# Minibinder mutations against the auxilin phosphatase tensin-type domain

The target is the phosphatase tensin-type domain of bovine auxilin.

Target sequence: SVTSYTKGDLDFTYVTSRIIVMSFPLDSVDIGFRNQVDDIRSFLDSRHLDHYTVYNLSPKSYRTAKFHSRVSECSWPIRQAPSLHNLFAVCRNMYNWLLQNPKNVCVVHCLDGRAASSILVGAMFIFCNLYSTPGPAVRLLYAKRPGIGLSPSHRRYLGYMCDLLADK

Starting binder sequence: MSEKEKKEVVDRLMKRLLLYGGKREDLSEEENEEKDKKVGDVLKKMQAYKNGESNAASFEELKKQYNAIMSM

Computed backbone of the complex, before any changes:
């Protein structure tokens, strides 16, 4: 039954109605307790069947067939900010996915649950002209996912994104 | 307002629909389906306007349709 999986361990946050941030989807039962990938798939299928793309920001892979092979492998370096080029490329990919169908949602996760997802979503807000500076984007992310720890370098990266878009 | 400025506004409204125009928990399934259809239709019209297509809806019409969606 579904009770063999601890749903309270799943960390899903709708940052907007079309952008979801989640914890890394554990695919093994190394300690014999649960298979989070199956629970995550079931949740996403129940709400967004055929209309979600998972953006795996980590260098670690899992069995993507459980997400119907709709996984973008971004492979960002562990504990490093992505290049601005890569950040922009992922934002453009997400933008195009959302544009393709109004039912489409983006599901974002990283490896250690710290900053990479927050950087991408903050960049997406800036890419979409919701905010012209990093501060408001960071405040919204913190309100939606308390406990994220964005370093000064992460905020600087978002500032660089703002500068790049202002130069357009 | 210049045509360049109008296109920039339409681009901004289009991006807001892309982020916030999705399914709402306080709407019924039927209402969300209707919203999805309206969002899809307006996004197509906004893209046509940005591209300068001759049969595109007017700037004022696009603003009106955007506001109608966001007030659902």
């Amino acid at each position: 039954s579904v009770t063999s999986y601890t749903k309270g361990d799943l960390d899903f946050t709708y940052v907007t109605s079309r952008i979801i941030v989640m914890s890394f989807p554990l695919d093994s039962v190394d300690i014999g307790f649960r298979n989070q990938v199956d629970d995550i798939r079931s949740f996403l299928d129940s709400r967004h069947l055929d209309h979600y793309t998972v953006y795996n920001l980590s260098p670690k892979s899992y069995r993507t067939a459980k997400f119907h092979s709709r996984v973008s492998e971004c492979s960002w370096p562990i504990r490093q900010a992505p290049s601005l080029h890569n950040l922009f490329a992922v934002c453009r990919n997400m933008y195009n996915w959302l544009l393709q169908n109004p039912k489409n949602v983006c599901v974002v996760h990283c490896l250690d649950g710290r900053a990479a997802s927050s950087i991408l979503v903050g960049a997406m807000f800036i890419f979409c002209n919701l905010y012209s500076t990093p501060g408001p984007a960071v405040r919204l992310l913190y309100a939606k996912r308390p406990g994220i720890g964005l370093s000064p370098s992460h905020r600087r990266y978002l500032g660089y994104m703002c500068d790049l878009l202002a130069d357009k | 307002m210049s045509e360049k400025e109008k296109k920039e506004v339409v681009d901004r409204l289009m991006k807001r629909l892309l982020l916030y125009g999705g399914k709402r928990e306080d709407l019924s399934e039927e209402e969300n389906e209707e919203k999805d259809k309206k969002v899809g239709d307006v996004l197509k019209k906004m893209q046509a306007y940005k591209n300068g297509e001759s049969n595109a809806a007017s700037f004022e019409e696009l603003k009106k349709q955007y506001n109608a969606i966001m007030s659902m």

Every structure and outcome here is a computed prediction, with none measured in a laboratory.

## Helix 1 beside target Tyr95 and Leu99

Problem: How does M14Y/L18A, in helix 1, compare with the starting binder?

Solution: It comes out far behind in the prediction. Originally, binder Met14 rests on target Leu99, and binder Leu18 on target Tyr95, Leu98 and Leu99. The mutant cannot be placed reliably, so its contacts offer no explanation. The start remains the running best.

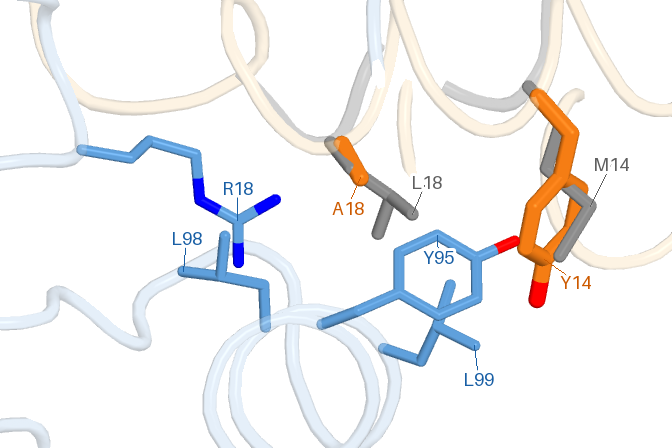
M14Y/L18A near target Arg18, Tyr95, Leu98 and Leu99, with old side chains gray, new ones orange and target residues blue. These views use one predicted model apiece and draw its polar contacts as dashes; a bond that most other predictions lack is treated as absent in the text.

Problem: What does L18A do alone?

Solution: It is predicted to be slightly helpful and becomes the running best. Binder Ala18 gives up target Leu99 but keeps the packing against Tyr95 and Leu98, and its backbone still hydrogen-bonds to target Arg18. A long side chain seems unnecessary here. The previous setback therefore points to M14Y, perhaps because a rigid ring fits less easily than flexible methionine.

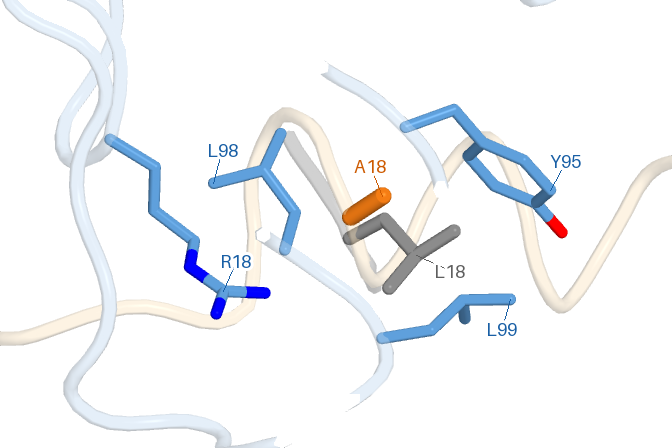
L18A beside target Arg18, Tyr95, Leu98 and Leu99.

## Helix 1 and the loop near target Ser17 and Leu130

Problem: What follows from R16N/G21S, in helix 1 and the adjoining loop?

Solution: This mutant comes out ahead in the prediction and is carried forward. Binder Arg16 only grazes target Asn129 and Leu130, and its asparagine replacement grazes just Leu130. Binder Ser21 brushes target Arg18, as glycine does, and also Ser17 and Pro102. Such faint contacts do not explain the gain.

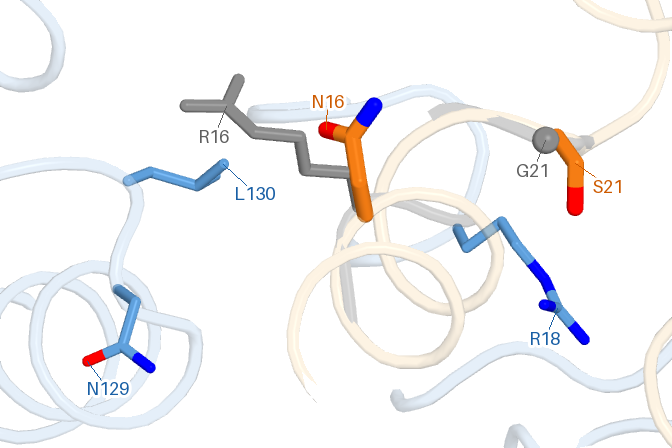
R16N/G21S beside target Arg18, Asn129 and Leu130.

Problem: Does restoring arginine with N16R matter?

Solution: It is predicted to be harmless but no improvement, so the running best keeps Asn16. Where asparagine skims target Leu130, arginine lies against target Asn129 and hydrogen-bonds to its backbone. Other contacts come and go, with binder Leu19 losing target Cys128. Since either residue serves at position 16, the preceding gain probably comes from G21S.

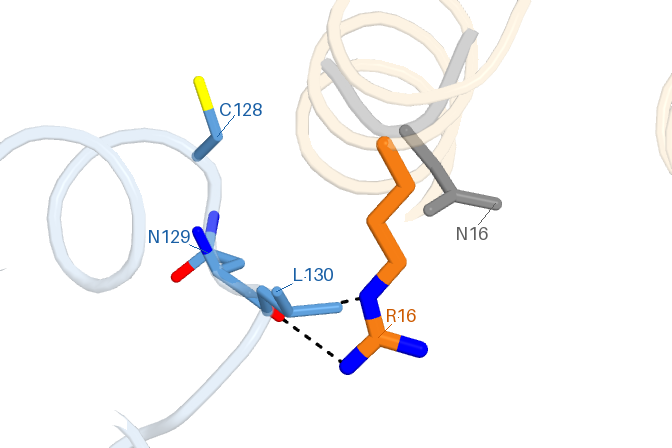
N16R beside target Cys128, Asn129 and Leu130.

Problem: How does helix 1 respond to the tryptophans of N16W/A18W?

Solution: The pair is predicted to be very harmful. In the running best, binder Asn16 hardly reaches target Leu130, while binder Ala18 sits against target Tyr95 and Leu98. The mutant has no dependable binding arrangement. Position 18 accepts alanine and leucine but may lack room for tryptophan, although neither mutation is tested alone.

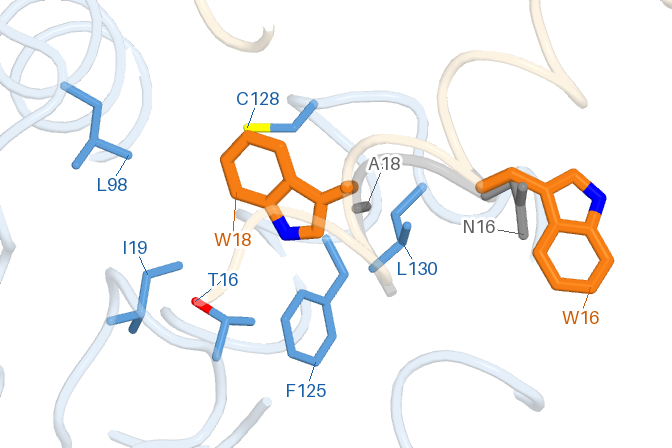
N16W/A18W near target Thr16, Leu98, Phe125 and Leu130, with the old binder laid onto the new pose.

Problem: What is the effect of Y20M, at the end of helix 1?

Solution: The mutant comes out behind in the prediction and is set aside. Binder Tyr20 covers target Thr16 and Leu130, whereas methionine retains only Leu130. Elsewhere, despite some new contacts, binder Met14 loses target Leu99 and binder Lys15 loses its hydrogen bond to the backbone of target Phe127. The cost may reflect how this particular helix settles, rather than a need for a ring.

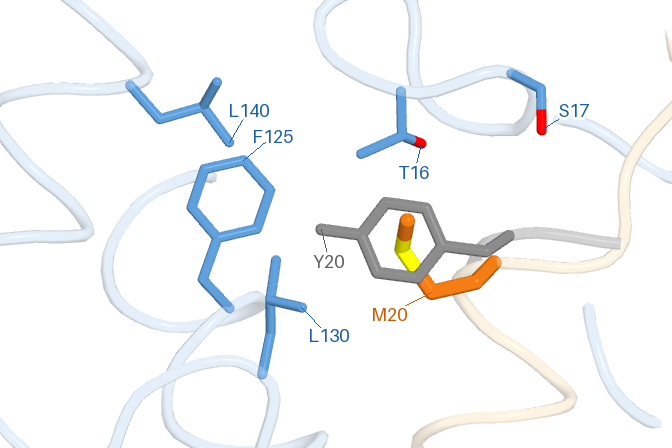
Y20M beside target Thr16, Ser17, Phe125 and Leu130.

Problem: How does K15I/L19Y/G22F/E25S, spanning helix 1 and the loop, fare?

Solution: It falls far behind in the prediction. Beforehand, binder Lys15 lies along target Tyr95 and Cys128, and binder Leu19 nestles among target Ile19, Phe125, Cys128 and Leu130. Binder Gly22 makes a backbone hydrogen bond to target Ser17, and binder Glu25 touches target Ser1. Afterwards, no trustworthy placement emerges. The new rings may crowd the site, but the blame cannot be divided.

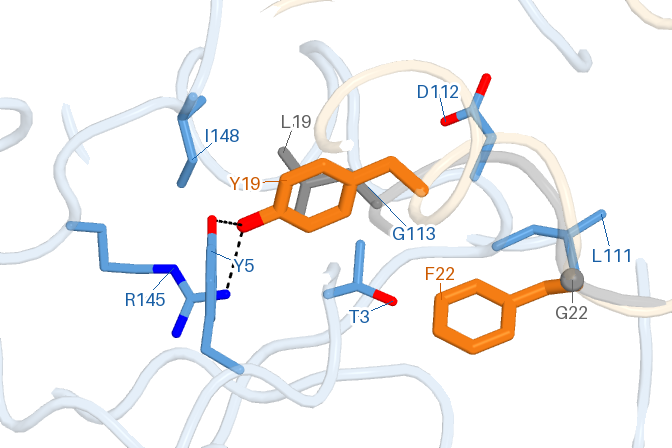
L19Y/G22F near target Tyr5, Leu111, Asp112 and Arg145, with the old binder laid onto the new pose.

## Both helices, from target Asn129 to Lys103

Problem: What happens with R12K/N16R/Y20M/D36I, which alters both helices?

Solution: The combination is predicted to be helpful and becomes the running best. Binder Lys12 keeps arginine's contact with target Asn129. Binder Arg16, replacing a loosely engaged asparagine, hydrogen-bonds to the backbones of target Cys128 and Asn129. Binder Met20 now matches tyrosine's packing on target Thr16 and Leu130 and adds a backbone hydrogen bond to Ser17.

In helix 2, binder Ile36 trades aspartate's salt bridge with target Lys103 for packing against it, and still meets target Pro102. Proline's ring and lysine's carbon chain plausibly suit a nonpolar partner. No single mutation can take the credit, but Y20M, unfavorable alone, is acceptable in this company.

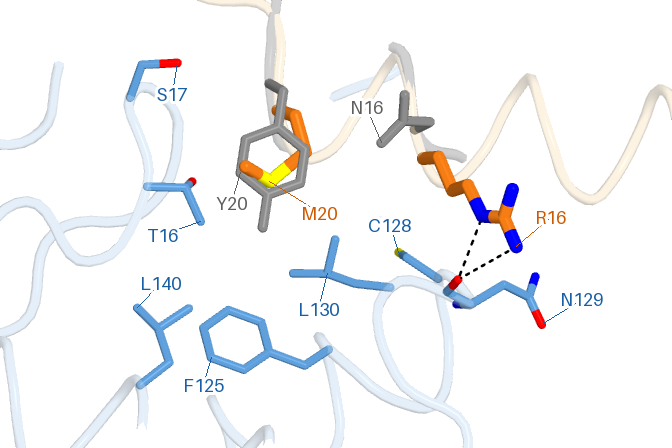
N16R/Y20M beside target Thr16, Ser17, Cys128, Asn129 and Leu130.

## The loop and the hollow around target Phe125

Problem: Where does L19Y/S21W, at the junction of helix 1 and the loop, leave the design?

Solution: It comes out behind in the prediction, and the binder shifts. Binder Tyr19 keeps target Thr16 and Leu130 but loses leucine's contacts with Ile19, Phe125 and Cys128. Unlike the lightly touching serine, binder Trp21 lies across target Leu99 to Pro102, while binder Met20 loses its contacts. The added surface apparently cannot make up for leaving the hydrophobic hollow.

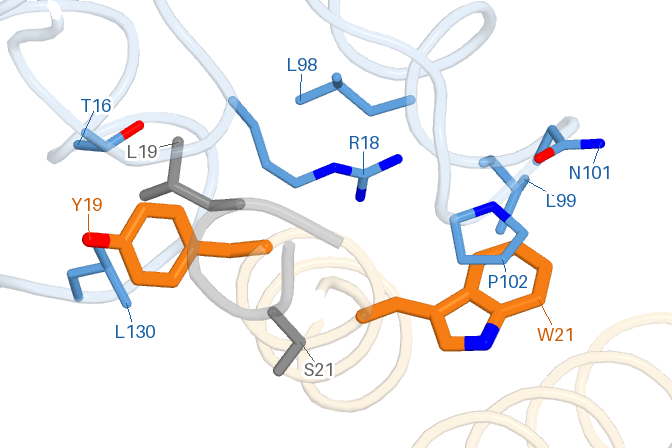
L19Y/S21W beside target Thr16, Leu99, Pro102 and Leu130.

Problem: What does S21G/K23D/E25P/G40S do in the loop and helix 2?

Solution: It is predicted to be harmful. Proline removes binder Glu25's salt bridge to target Arg47, binder positions 21 and 23 stay marginal, and binder Ser40 meets target Pro102 more fully than glycine does. Backbone hydrogen bonds from binder Leu19 and Met20 to target Thr16 and Ser17 also vanish. A reshaped loop may be responsible, though no mutation is isolated.

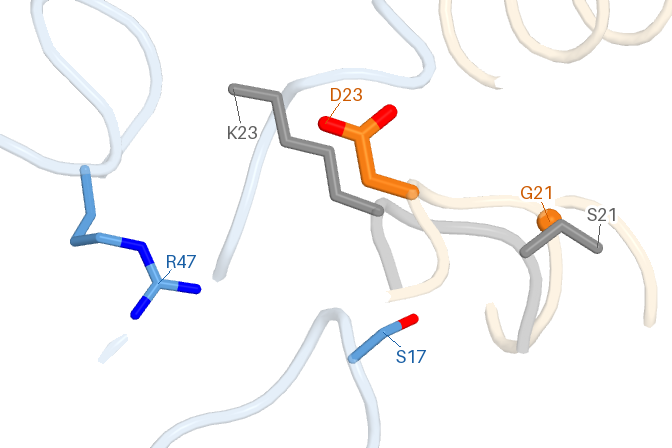
S21G/K23D beside target Ser17 and Arg47.

Problem: How does K15L/L19S/S21E/G40W, spread over both helices and the loop, compare?

Solution: The prediction puts it far behind, with no credible docking. In the running best, binder Lys15 contacts target Tyr95, Phe127 and Cys128, binder Leu19 fills the hollow, and binder Ser21 and Gly40 skim the surface. Small, polar serine would probably fill that hollow poorly, but the other mutations may contribute.

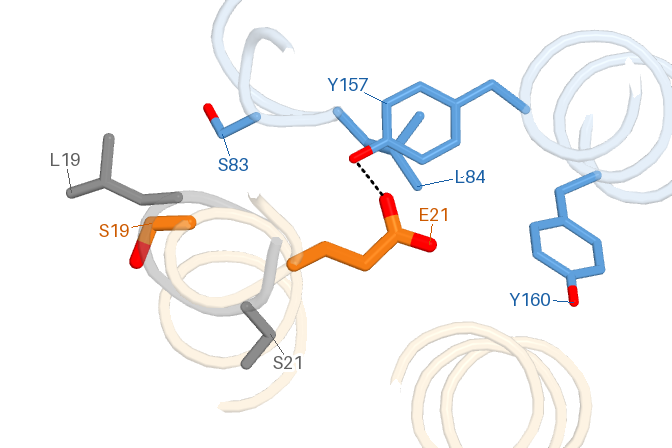
L19S/S21E near target Ser83, Leu84, Tyr157 and Tyr160, with the old binder laid onto the new pose.

## Around target Cys128 and Asn129

Problem: What comes of removing a helix 1 charge with K12Q?

Solution: The mutant comes out about level in the prediction, and the running best keeps Lys12. Glutamine leans on target Asn129 just as lysine does, suggesting that this contact needs no positive charge.

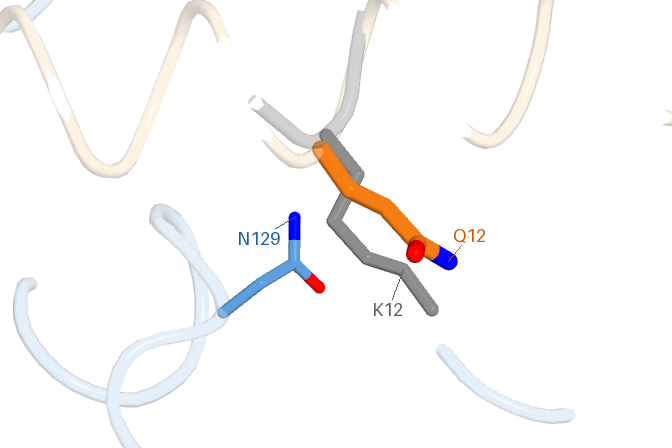
K12Q beside target Asn129.

Problem: What comes of removing the charge one turn along, with K15V?

Solution: This mutation is predicted to be very harmful. Binder Lys15 stretches across target Tyr95, Phe127 and Cys128, while the valine mutant has no reliable placement. Short, branched valine probably lacks the reach, and it also favors helices less. Length and charge are not separated here.

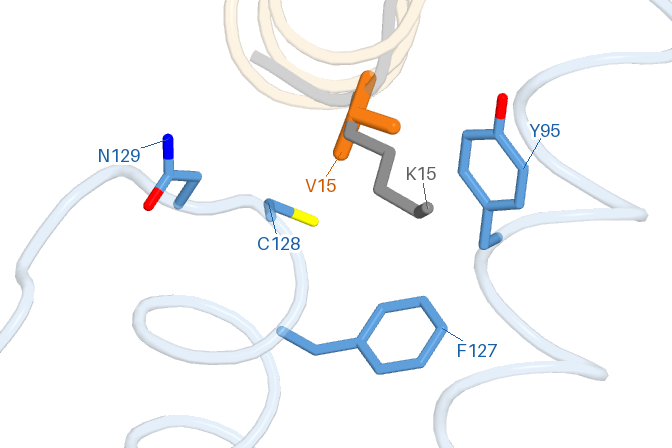
K15V beside target Tyr95, Phe127, Cys128 and Asn129.

Problem: How does K12R/G22D/K23L/K35F, in both helices and the loop, perform?

Solution: It comes out far behind in the prediction and docks differently. Binder position 12 loses target Asn129, and binder position 35 still makes no lasting contact. Binder Asp22 forms a salt bridge with target Arg18 in place of glycine's backbone hydrogen bond to target Ser17. Binder Leu23, replacing a peripheral lysine, meets target Thr16, Ile19, Cys128 and Leu130, the usual partners of binder Leu19. The new leucine may compete for that site, or the loop may need glycine's flexibility.

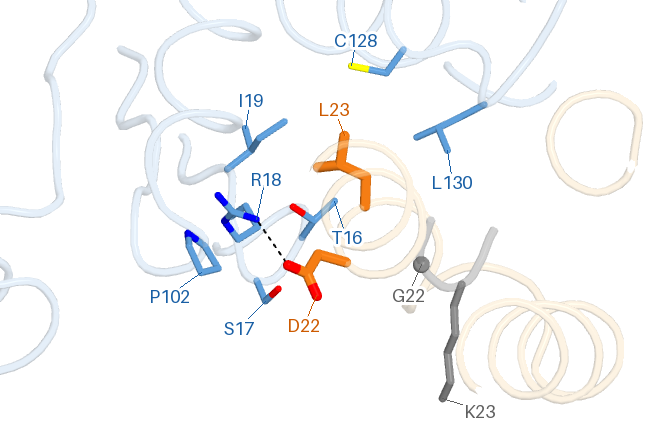
G22D/K23L near target Ser17, Arg18, Ile19 and Leu130, with the old binder laid onto the new pose.

## The whole interface

The best design overall carries R12K/L18A/Y20M/G21S/D36I and comes out far ahead of the start in the prediction, with a confidently modelled interface.

Final binder sequence: MSEKEKKEVVDKLMKRLALMSGKREDLSEEENEEKIKKVGDVLKKMQAYKNGESNAASFEELKKQYNAIMSM

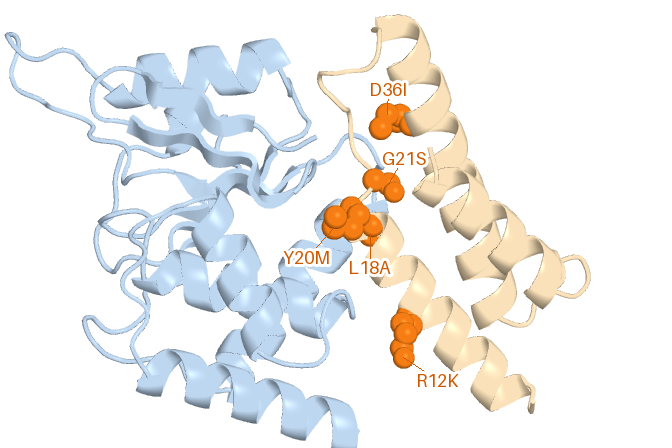
The final complex, with the target pale blue, the binder pale orange and side chains that differ from the start as orange spheres.

The predictions favor a binder anchored by helix 1, with long Lys15 across target Tyr95, Phe127 and Cys128, and aliphatic Leu19 in the hollow around target Phe125. They prefer flexible methionine at binder position 14, alanine slightly over leucine at 18, and probably serine at 21. Positions 12 and 16 accept different polar residues, while the choice of tyrosine or methionine at 20 appears to depend on context.

The favored design also keeps binder Gly22 against target Ser17, acidic binder Glu25 opposite target Arg47, and nonpolar binder Ile36, Val39 and Leu43 over the patch formed by target Leu99, Pro102 and Lys103. The predictions argue against tyrosine at binder position 14 and valine at 15. Less certainly, since these mutations come only in groups, they disfavor tryptophan at 18, tyrosine or serine at 19, and replacing Gly22.